Researcher: A tyrosine set among lysines and an arginine marks this site on 4a-hydroxytetrahydrobiopterin dehydratase from Marinifilum. The binder is a nanobody, and numbering runs sequentially along each chain, without an antibody scheme.

Target: MNILLEQGWSEIDSKLIKNYVLSDFTHAIKFINLIAEDAEKVDHHPDIKLYKYKNVRVTLTTHSKRRITEKDISLAKQIDKIFDSIN

Starting nanobody: QVQLVESGGGLVQAGGSLRLSCAASGRLLHTLNVAWFRQAPGKEREFVAAVDVVGDTEYADSVKGRFTISRDNAKNTVFLQMNSLKPEDTAVYYCAATLDLDDLSRPSRYKYWGQGTQVTVSS

The two are predicted to dock like this:
Amino acid sequence: MNILLEQGWSEIDSKLIKNYVLSDFTHAIKFINLIAEDAEKVDHHPDIKLYKYKNVRVTLTTHSKRRITEKDISLAKQIDKIFDSIN
Amino acid sequence: QVQLVESGGGLVQAGGSLRLSCAASGRLLHTLNVAWFRQAPGKEREFVAAVDVVGDTEYADSVKGRFTISRDNAKNTVFLQMNSLKPEDTAVYYCAATLDLDDLSRPSRYKYWGQGTQVTVSS
């Protein structure tokens, strides 16, 4: 948890939230598609919002538990790795 | 869970300046849209200024050119620089924050509110 907070994730209302800025619209879409691949592999799906053409917000929580679980923490770390790979 | 604290209010002569600060209890302000609202006695709370997560700003017409909102994510703080103050600016100023990415000027969009800081502008 503390490492995610240092990496720009925020814990708000039992959710992990991070805003990413990509270089352009195409890179934002690529980022989202790469997230989708990992989400499908682990059967755990974030909320994703693309806004102002190159900004992506990722929100993670475990709805069935109404809290942040290890699934959220693990996927958040993987999403940061994805971002680093394309940024 | 999010706690906001305003500071920097006080008494100032017309034409003077004040700088308000809004600090958050955790390193989370960079994730939030932040706005200042104000309320004078007997009046409804009104929008003053907002800054979104990407740094875009919005101002009420009554303060454009005189007030500047800014964000310092390293300090986890949002500022309101108020110049050319008028008696009409006398109010309690509230810092508010939200996760909503839309419509920065509506108070109903803001979930987190500070306690307010008094600004009094005398002639």

Modeller: All structures and binding outcomes here are computed predictions, not measurements. That target residue is Tyr51, with Lys49, Lys52 and Arg57 around it, and the binder's CDR2 and CDR3 loops meet this basic patch. CDR1 and CDR3 cover the target's hydrophobic Ile12 and Ile17.

Researcher: The first round makes Leu32Phe and Leu101Ala. Leu32 in CDR1 touches target Ile12, while Leu101 in CDR3 lies against target Lys49, Tyr51 and Arg57. What happens?

Modeller: The modelled interface deteriorates. Phe32 still meets Ile12, but Ala101 only grazes Lys49, and binder Leu28 loses target Ile12. Uncovering the basic patch or crowding CDR1 could each be responsible.

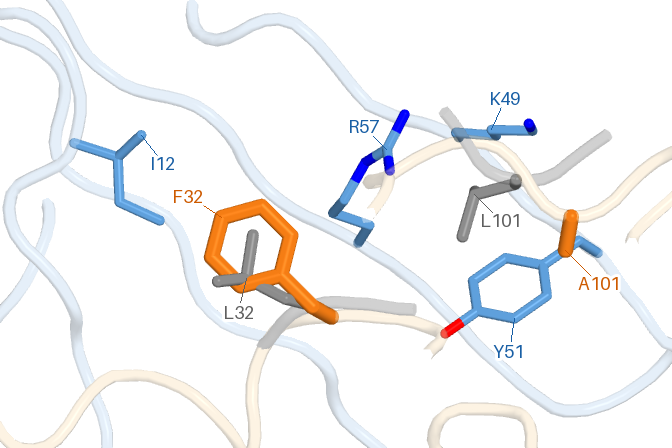
Leu101Ala and Leu32Phe, with old side chains gray, new ones orange, and target Ile12, Lys49, Tyr51 and Arg57 blue. These views use one predicted model apiece and draw its polar contacts as dashes; the text follows the consensus of the predictions, so the two can differ.

Researcher: From the starting design again, what about Leu101Asp with Lys111Tyr? The leucine covers the basic patch, and Lys111 in CDR3 forms a salt bridge with target Asp13.

Modeller: The pair is predicted to be helpful and becomes the current lead. Asp101 forms salt bridges with target Lys49 and Arg57 while still touching Tyr51; Tyr111 makes no lasting contact. Matching the patch's charge probably outweighs the lost bridge, though neither mutation is tested alone.

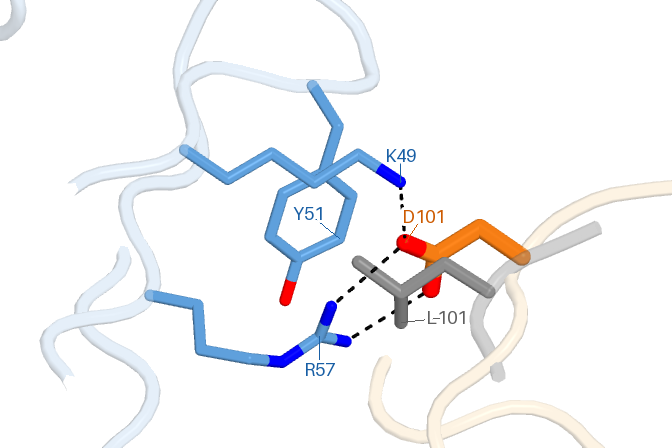
Leu101Asp beside target Lys49, Tyr51 and Arg57.

Researcher: On that lead come Thr31Ile and Asp101Tyr. Asp101 holds those bridges. Thr31 in CDR1 hydrogen-bonds to target Ser10, touches Ile12 and Ile17, and has a backbone hydrogen bond with Asn19.

Modeller: This is expected to reduce affinity sharply. Ile31 keeps the hydrophobic contacts but loses Ser10. Tyr101 covers the patch and hydrogen-bonds to target Arg57, without salt bridges. Extra bulk seems a poor substitute for the lost polar interactions.

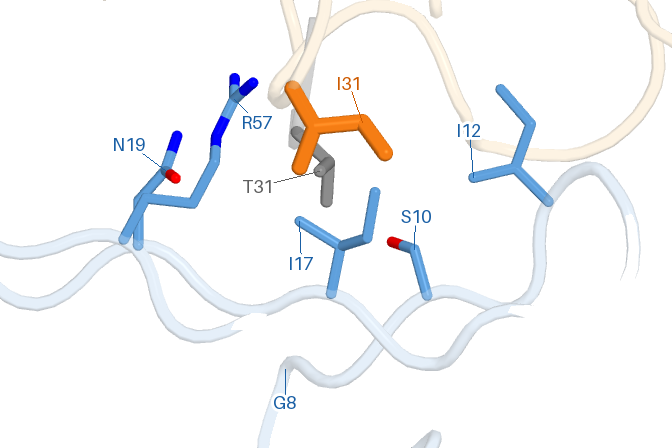
Thr31Ile near target Ser10, Ile12, Ile17 and Asn19.

Researcher: And Asp56Glu with Asp101Thr? Asp56 in CDR2 pairs with target Lys52, and Asp101 with target Lys49 and Arg57.

Modeller: The modelled interface deteriorates badly. Glu56 preserves its salt bridge, whereas Thr101 has no stable contact, so losing the charge at 101 is the likelier cause.

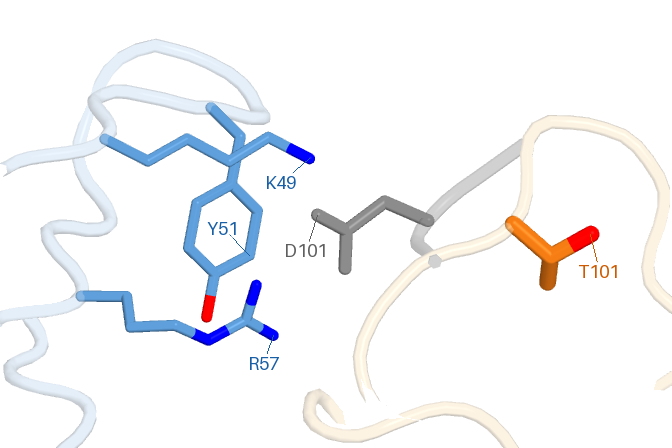
Asp101Thr beside target Lys49, Tyr51 and Arg57.

Researcher: Next are Asp56Asn and Leu99Ile. Asp56 bridges to target Lys52. Leu99 in CDR3 rests against target Ile17 and Arg57, with a backbone hydrogen bond to the latter.

Modeller: They are predicted to be very harmful. The binder cannot be placed reliably, so there are no new contacts to interpret. Isoleucine branches closer to the backbone and may fit poorly, but a charge disappears at 56 too.

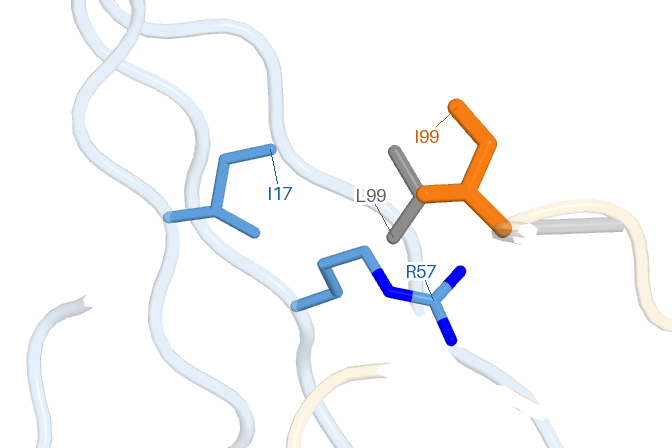
Leu99Ile laid onto the earlier design's pose, with target Ile17 and Arg57.

Researcher: What of Leu99Ala and Asp101Glu, changing the leucine on target Ile17 and the aspartate at the basic patch?

Modeller: Expected affinity falls steeply, and no dependable binding arrangement emerges. Alanine removes hydrophobic surface, while glutamate keeps the charge but holds it farther out. Either might upset the fit of CDR3.

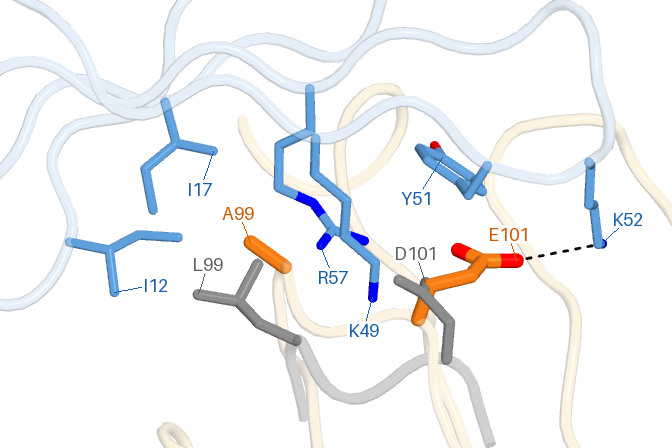
Asp101Glu and Leu99Ala near target Ile17, Lys49, Tyr51 and Arg57.

Researcher: Thr31Phe and Leu99His put rings at positions that both touch target Ile17, with Thr31 also bonding to target Ser10. How do they fare?

Modeller: The prediction is strongly harmful, with the binder's position left uncertain. The rings may be hard to accommodate together, and phenylalanine lacks threonine's hydrogen-bonding hydroxyl.

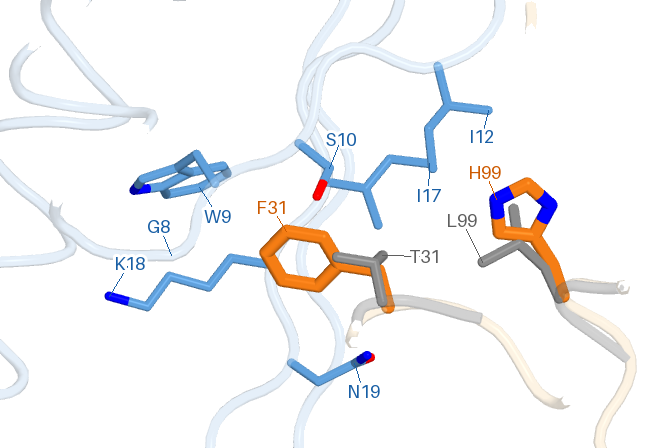
Thr31Phe and Leu99His overlaid on the earlier design's pose, near target Ser10, Ile12, Ile17 and Asn19.

Researcher: This round combines Asp56Asn with Leu99Pro. The old residues meet target Lys52, and target Ile17 and Arg57, respectively.

Modeller: A large loss of affinity is expected, and the complex has no trustworthy geometry. Proline restricts the backbone and lacks an amide hydrogen, which could disturb the loop where it bonds to Arg57.

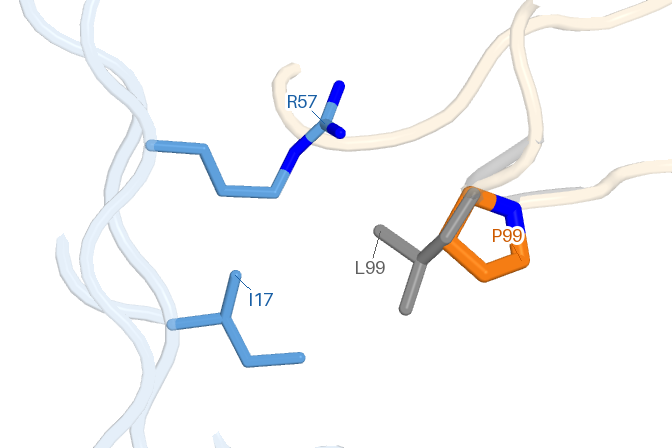
Leu99Pro superimposed on the earlier design's pose, with target Ile17 and Arg57.

Researcher: How about Leu99Tyr with Tyr112Phe? Leu99 sits on target Ile17 and Arg57, while Tyr112 in CDR3 touches target Ile12 and hydrogen-bonds to Asp13.

Modeller: The modelled interface deteriorates greatly. Phe112 keeps Ile12 but loses Asp13. Tyr99 reaches both isoleucines and bonds to Asp13 itself, yet binder Leu32 and Val53 lose their packing. The larger residue may gain its contacts by unsettling the other loops.

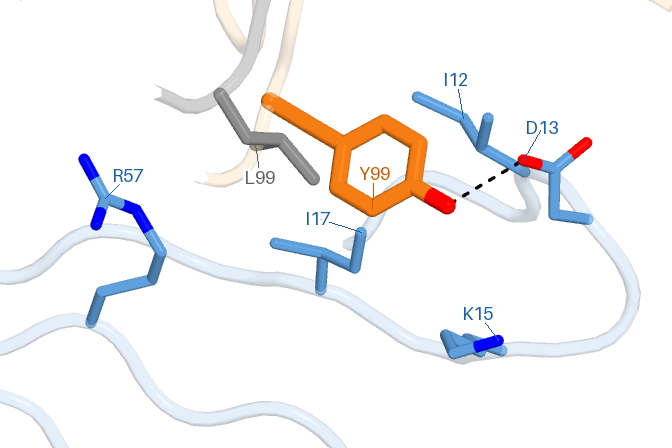
Leu99Tyr among target Ile12, Asp13, Ile17 and Arg57.

Researcher: Leu32Arg and Val53Asp add charges. Leu32 touches target Ile12, and Val53 in CDR2 touches target Tyr51. What follows?

Modeller: Together they are predicted to be severely harmful, leaving no credible placement of the binder. Burying charges against nonpolar surfaces probably costs too much, even with basic target residues nearby.

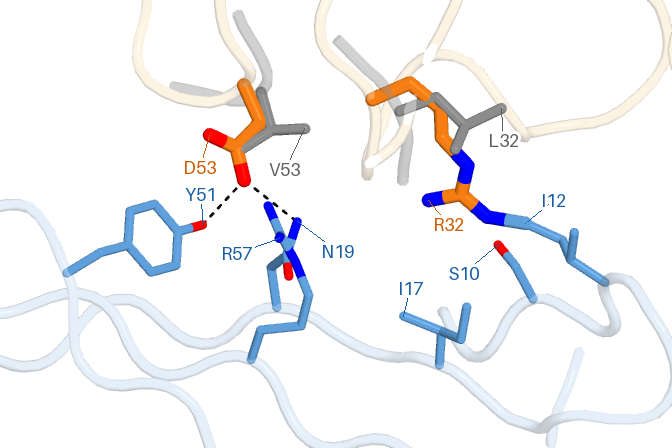
Val53Asp and Leu32Arg near target Ile12, Asn19, Tyr51 and Arg57.

Researcher: Now take Asp52Glu with Leu99Tyr. Binder Asp52 in CDR2 forms a salt bridge with target Lys52, and Leu99 contacts target Ile17 and Arg57.

Modeller: These are expected to reduce affinity greatly. The docking is too uncertain to show why. Since glutamate retains the charge, suspicion falls more on the tyrosine.

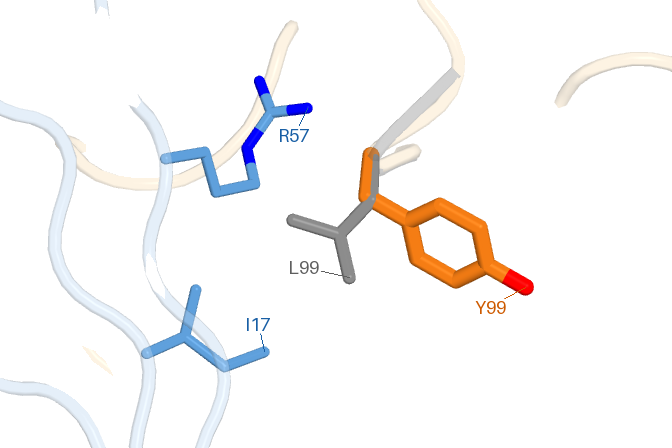
Leu99Tyr laid onto the earlier design's pose, beside target Ile17 and Arg57.

Researcher: And Asp101Gln with Tyr112Asn? Asp101 engages the basic patch, while Tyr112 meets target Ile12 and Asp13.

Modeller: That combination is predicted to be highly harmful, with no reliable bound structure. Neutral glutamine cannot form salt bridges, and asparagine lacks tyrosine's reach, so CDR3 plausibly loses support at both places.

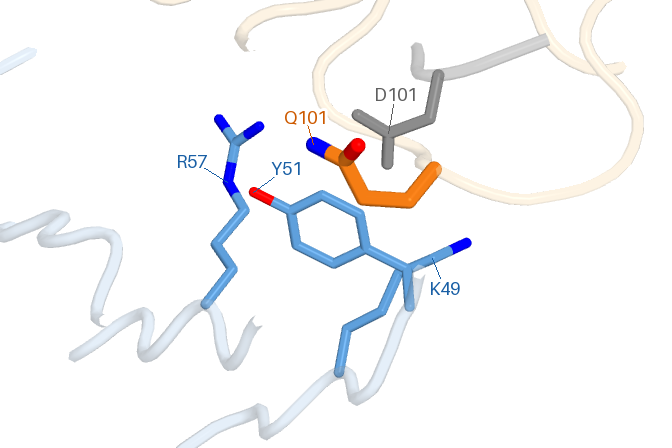
Asp101Gln beside target Lys49, Tyr51 and Arg57.

Researcher: What about Arg27Lys and Asp56Gly? Arg27 in CDR1 only brushes target Ser10, and Asp56 pairs with target Lys52.

Modeller: They are predicted to be harmless but bring no gain, so the current lead stays. Lys27 remains marginal, Gly56 loses the bridge, and binder Val53 leaves target Tyr51. The bridge may be dispensable because binder Asp52 also pairs with that lysine.

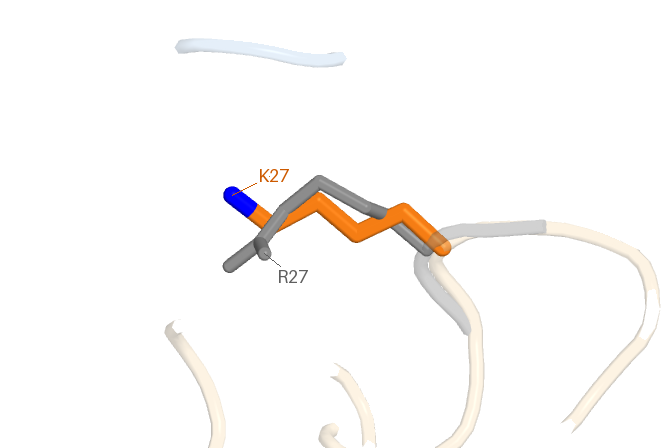
Arg27Lys, with no target residue close enough to draw.

Researcher: Leu28Thr and Leu32Phe both change CDR1 leucines that lean on target Ile12. What is the result?

Modeller: Predicted affinity drops. Both replacements still touch Ile12, but binder Leu99 loses target Ile17, and binder Tyr112 no longer packs against target Asp13. Reshaping CDR1 may disturb how CDR3 sits.

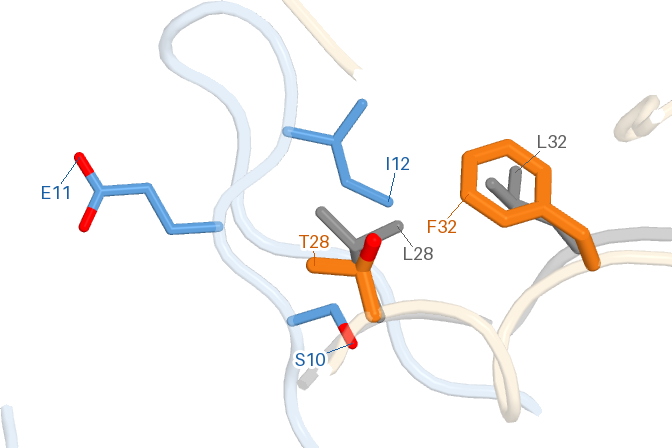
Leu28Thr and Leu32Phe beside target Ser10, Glu11 and Ile12.

Researcher: Suppose Leu28Thr comes with Thr31Leu. Leu28 touches target Ile12, and Thr31 bonds to target Ser10 and Asn19.

Modeller: The modelled interface deteriorates markedly. Thr28 keeps its contact, and Leu31 spreads across target Ser10, Ile12, Ile17, Lys18 and Asn19, but without hydrogen bonds. Binder Leu32 also loses its packing. As with isoleucine and phenylalanine, this suggests position 31 needs a polar group.

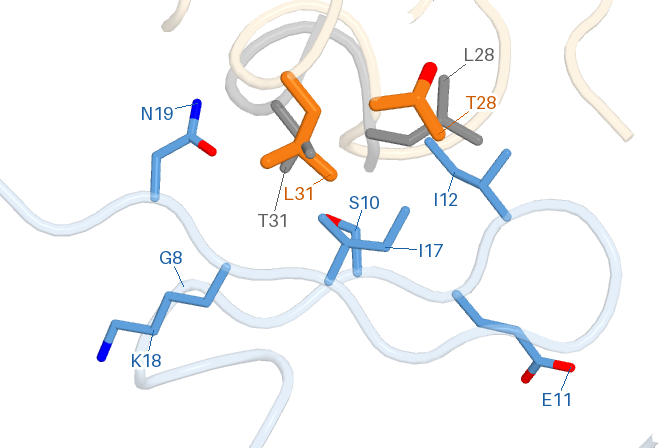
Thr31Leu and Leu28Thr near target Ser10, Ile12, Ile17, Lys18 and Asn19.

Researcher: Then Thr31Ser with Leu99Tyr? Both old residues touch target Ile17, with Thr31 bonding to target Ser10 and Asn19, and Leu99 to target Arg57.

Modeller: The mutations are predicted to be harmful. Ser31 keeps only the Ser10 bond. Tyr99 lies against target Ile12 and Ile17 but loses Arg57. The setback is milder than in the other Leu99Tyr rounds, perhaps because serine leaves the ring more room.

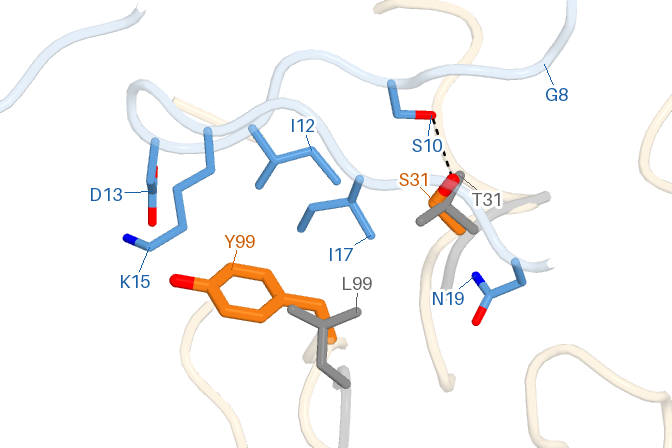
Thr31Ser and Leu99Tyr near target Ser10, Ile12, Ile17 and Asn19.

Researcher: What about Thr31Asn with Asp52Glu? Thr31 bonds to target Ser10 and Asn19 and touches both isoleucines, while binder Asp52 pairs with target Lys52.

Modeller: The modelled interface improves, and this becomes the current lead. Asn31 gives up the isoleucine contacts but hydrogen-bonds to the target backbone at Gly8, Ile17 and Asn19, as well as to the Ser10 and Asn19 side chains. Glu52 keeps the salt bridge. Binder Val53 shifts from target Tyr51 to Asn19, and binder Val54 gains target Asn55. An amide both donates and accepts hydrogen bonds, which likely suits this spot, although Glu52 may contribute.

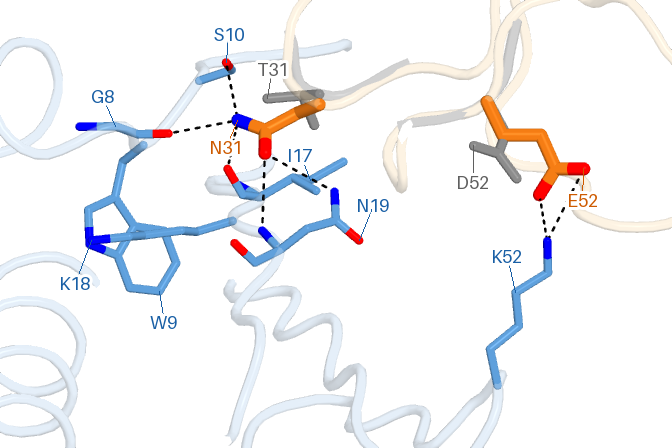
Thr31Asn and Asp52Glu with target Gly8, Ser10, Ile17, Asn19 and Lys52.

Researcher: Which design is best overall?

Modeller: That one, carrying Thr31Asn, Asp52Glu, Leu101Asp and Lys111Tyr. Together they are expected to enhance affinity over the start, and the interface is predicted with confidence.

Final nanobody: QVQLVESGGGLVQAGGSLRLSCAASGRLLHNLNVAWFRQAPGKEREFVAAVEVVGDTEYADSVKGRFTISRDNAKNTVFLQMNSLKPEDTAVYYCAATLDDDDLSRPSRYYYWGQGTQVTVSS

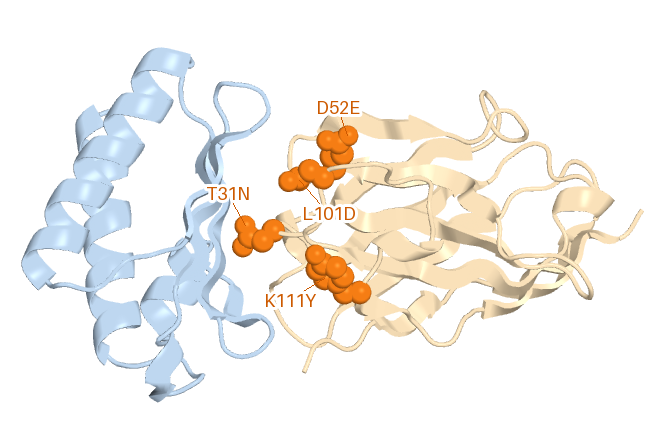
The whole final complex, with the target pale blue, the binder pale orange, and side chains that differ from the start as orange spheres.

Researcher: So what does this target want from a binder?

Modeller: The mutations come in pairs, so individual preferences are inferred. The predictions favor aspartate at binder position 101, facing target Lys49 and Arg57, and asparagine at 31, bonding to the target's backbone, Ser10 and Asn19. They favor keeping leucines at 28, 32 and 99 over target Ile12 and Ile17, and tyrosine at 112 for target Ile12 and Asp13. In CDR2, the best design has valines at 53 and 54 and an acid at 52 for target Lys52, while the charge at 56 looks optional, as does that at 111 in CDR3.

They argue against hydrophobic residues at 31, removing the charge at 101, adding charges at 32 and 53 together, and reshaping Leu99, since every variant that replaces it fares worse.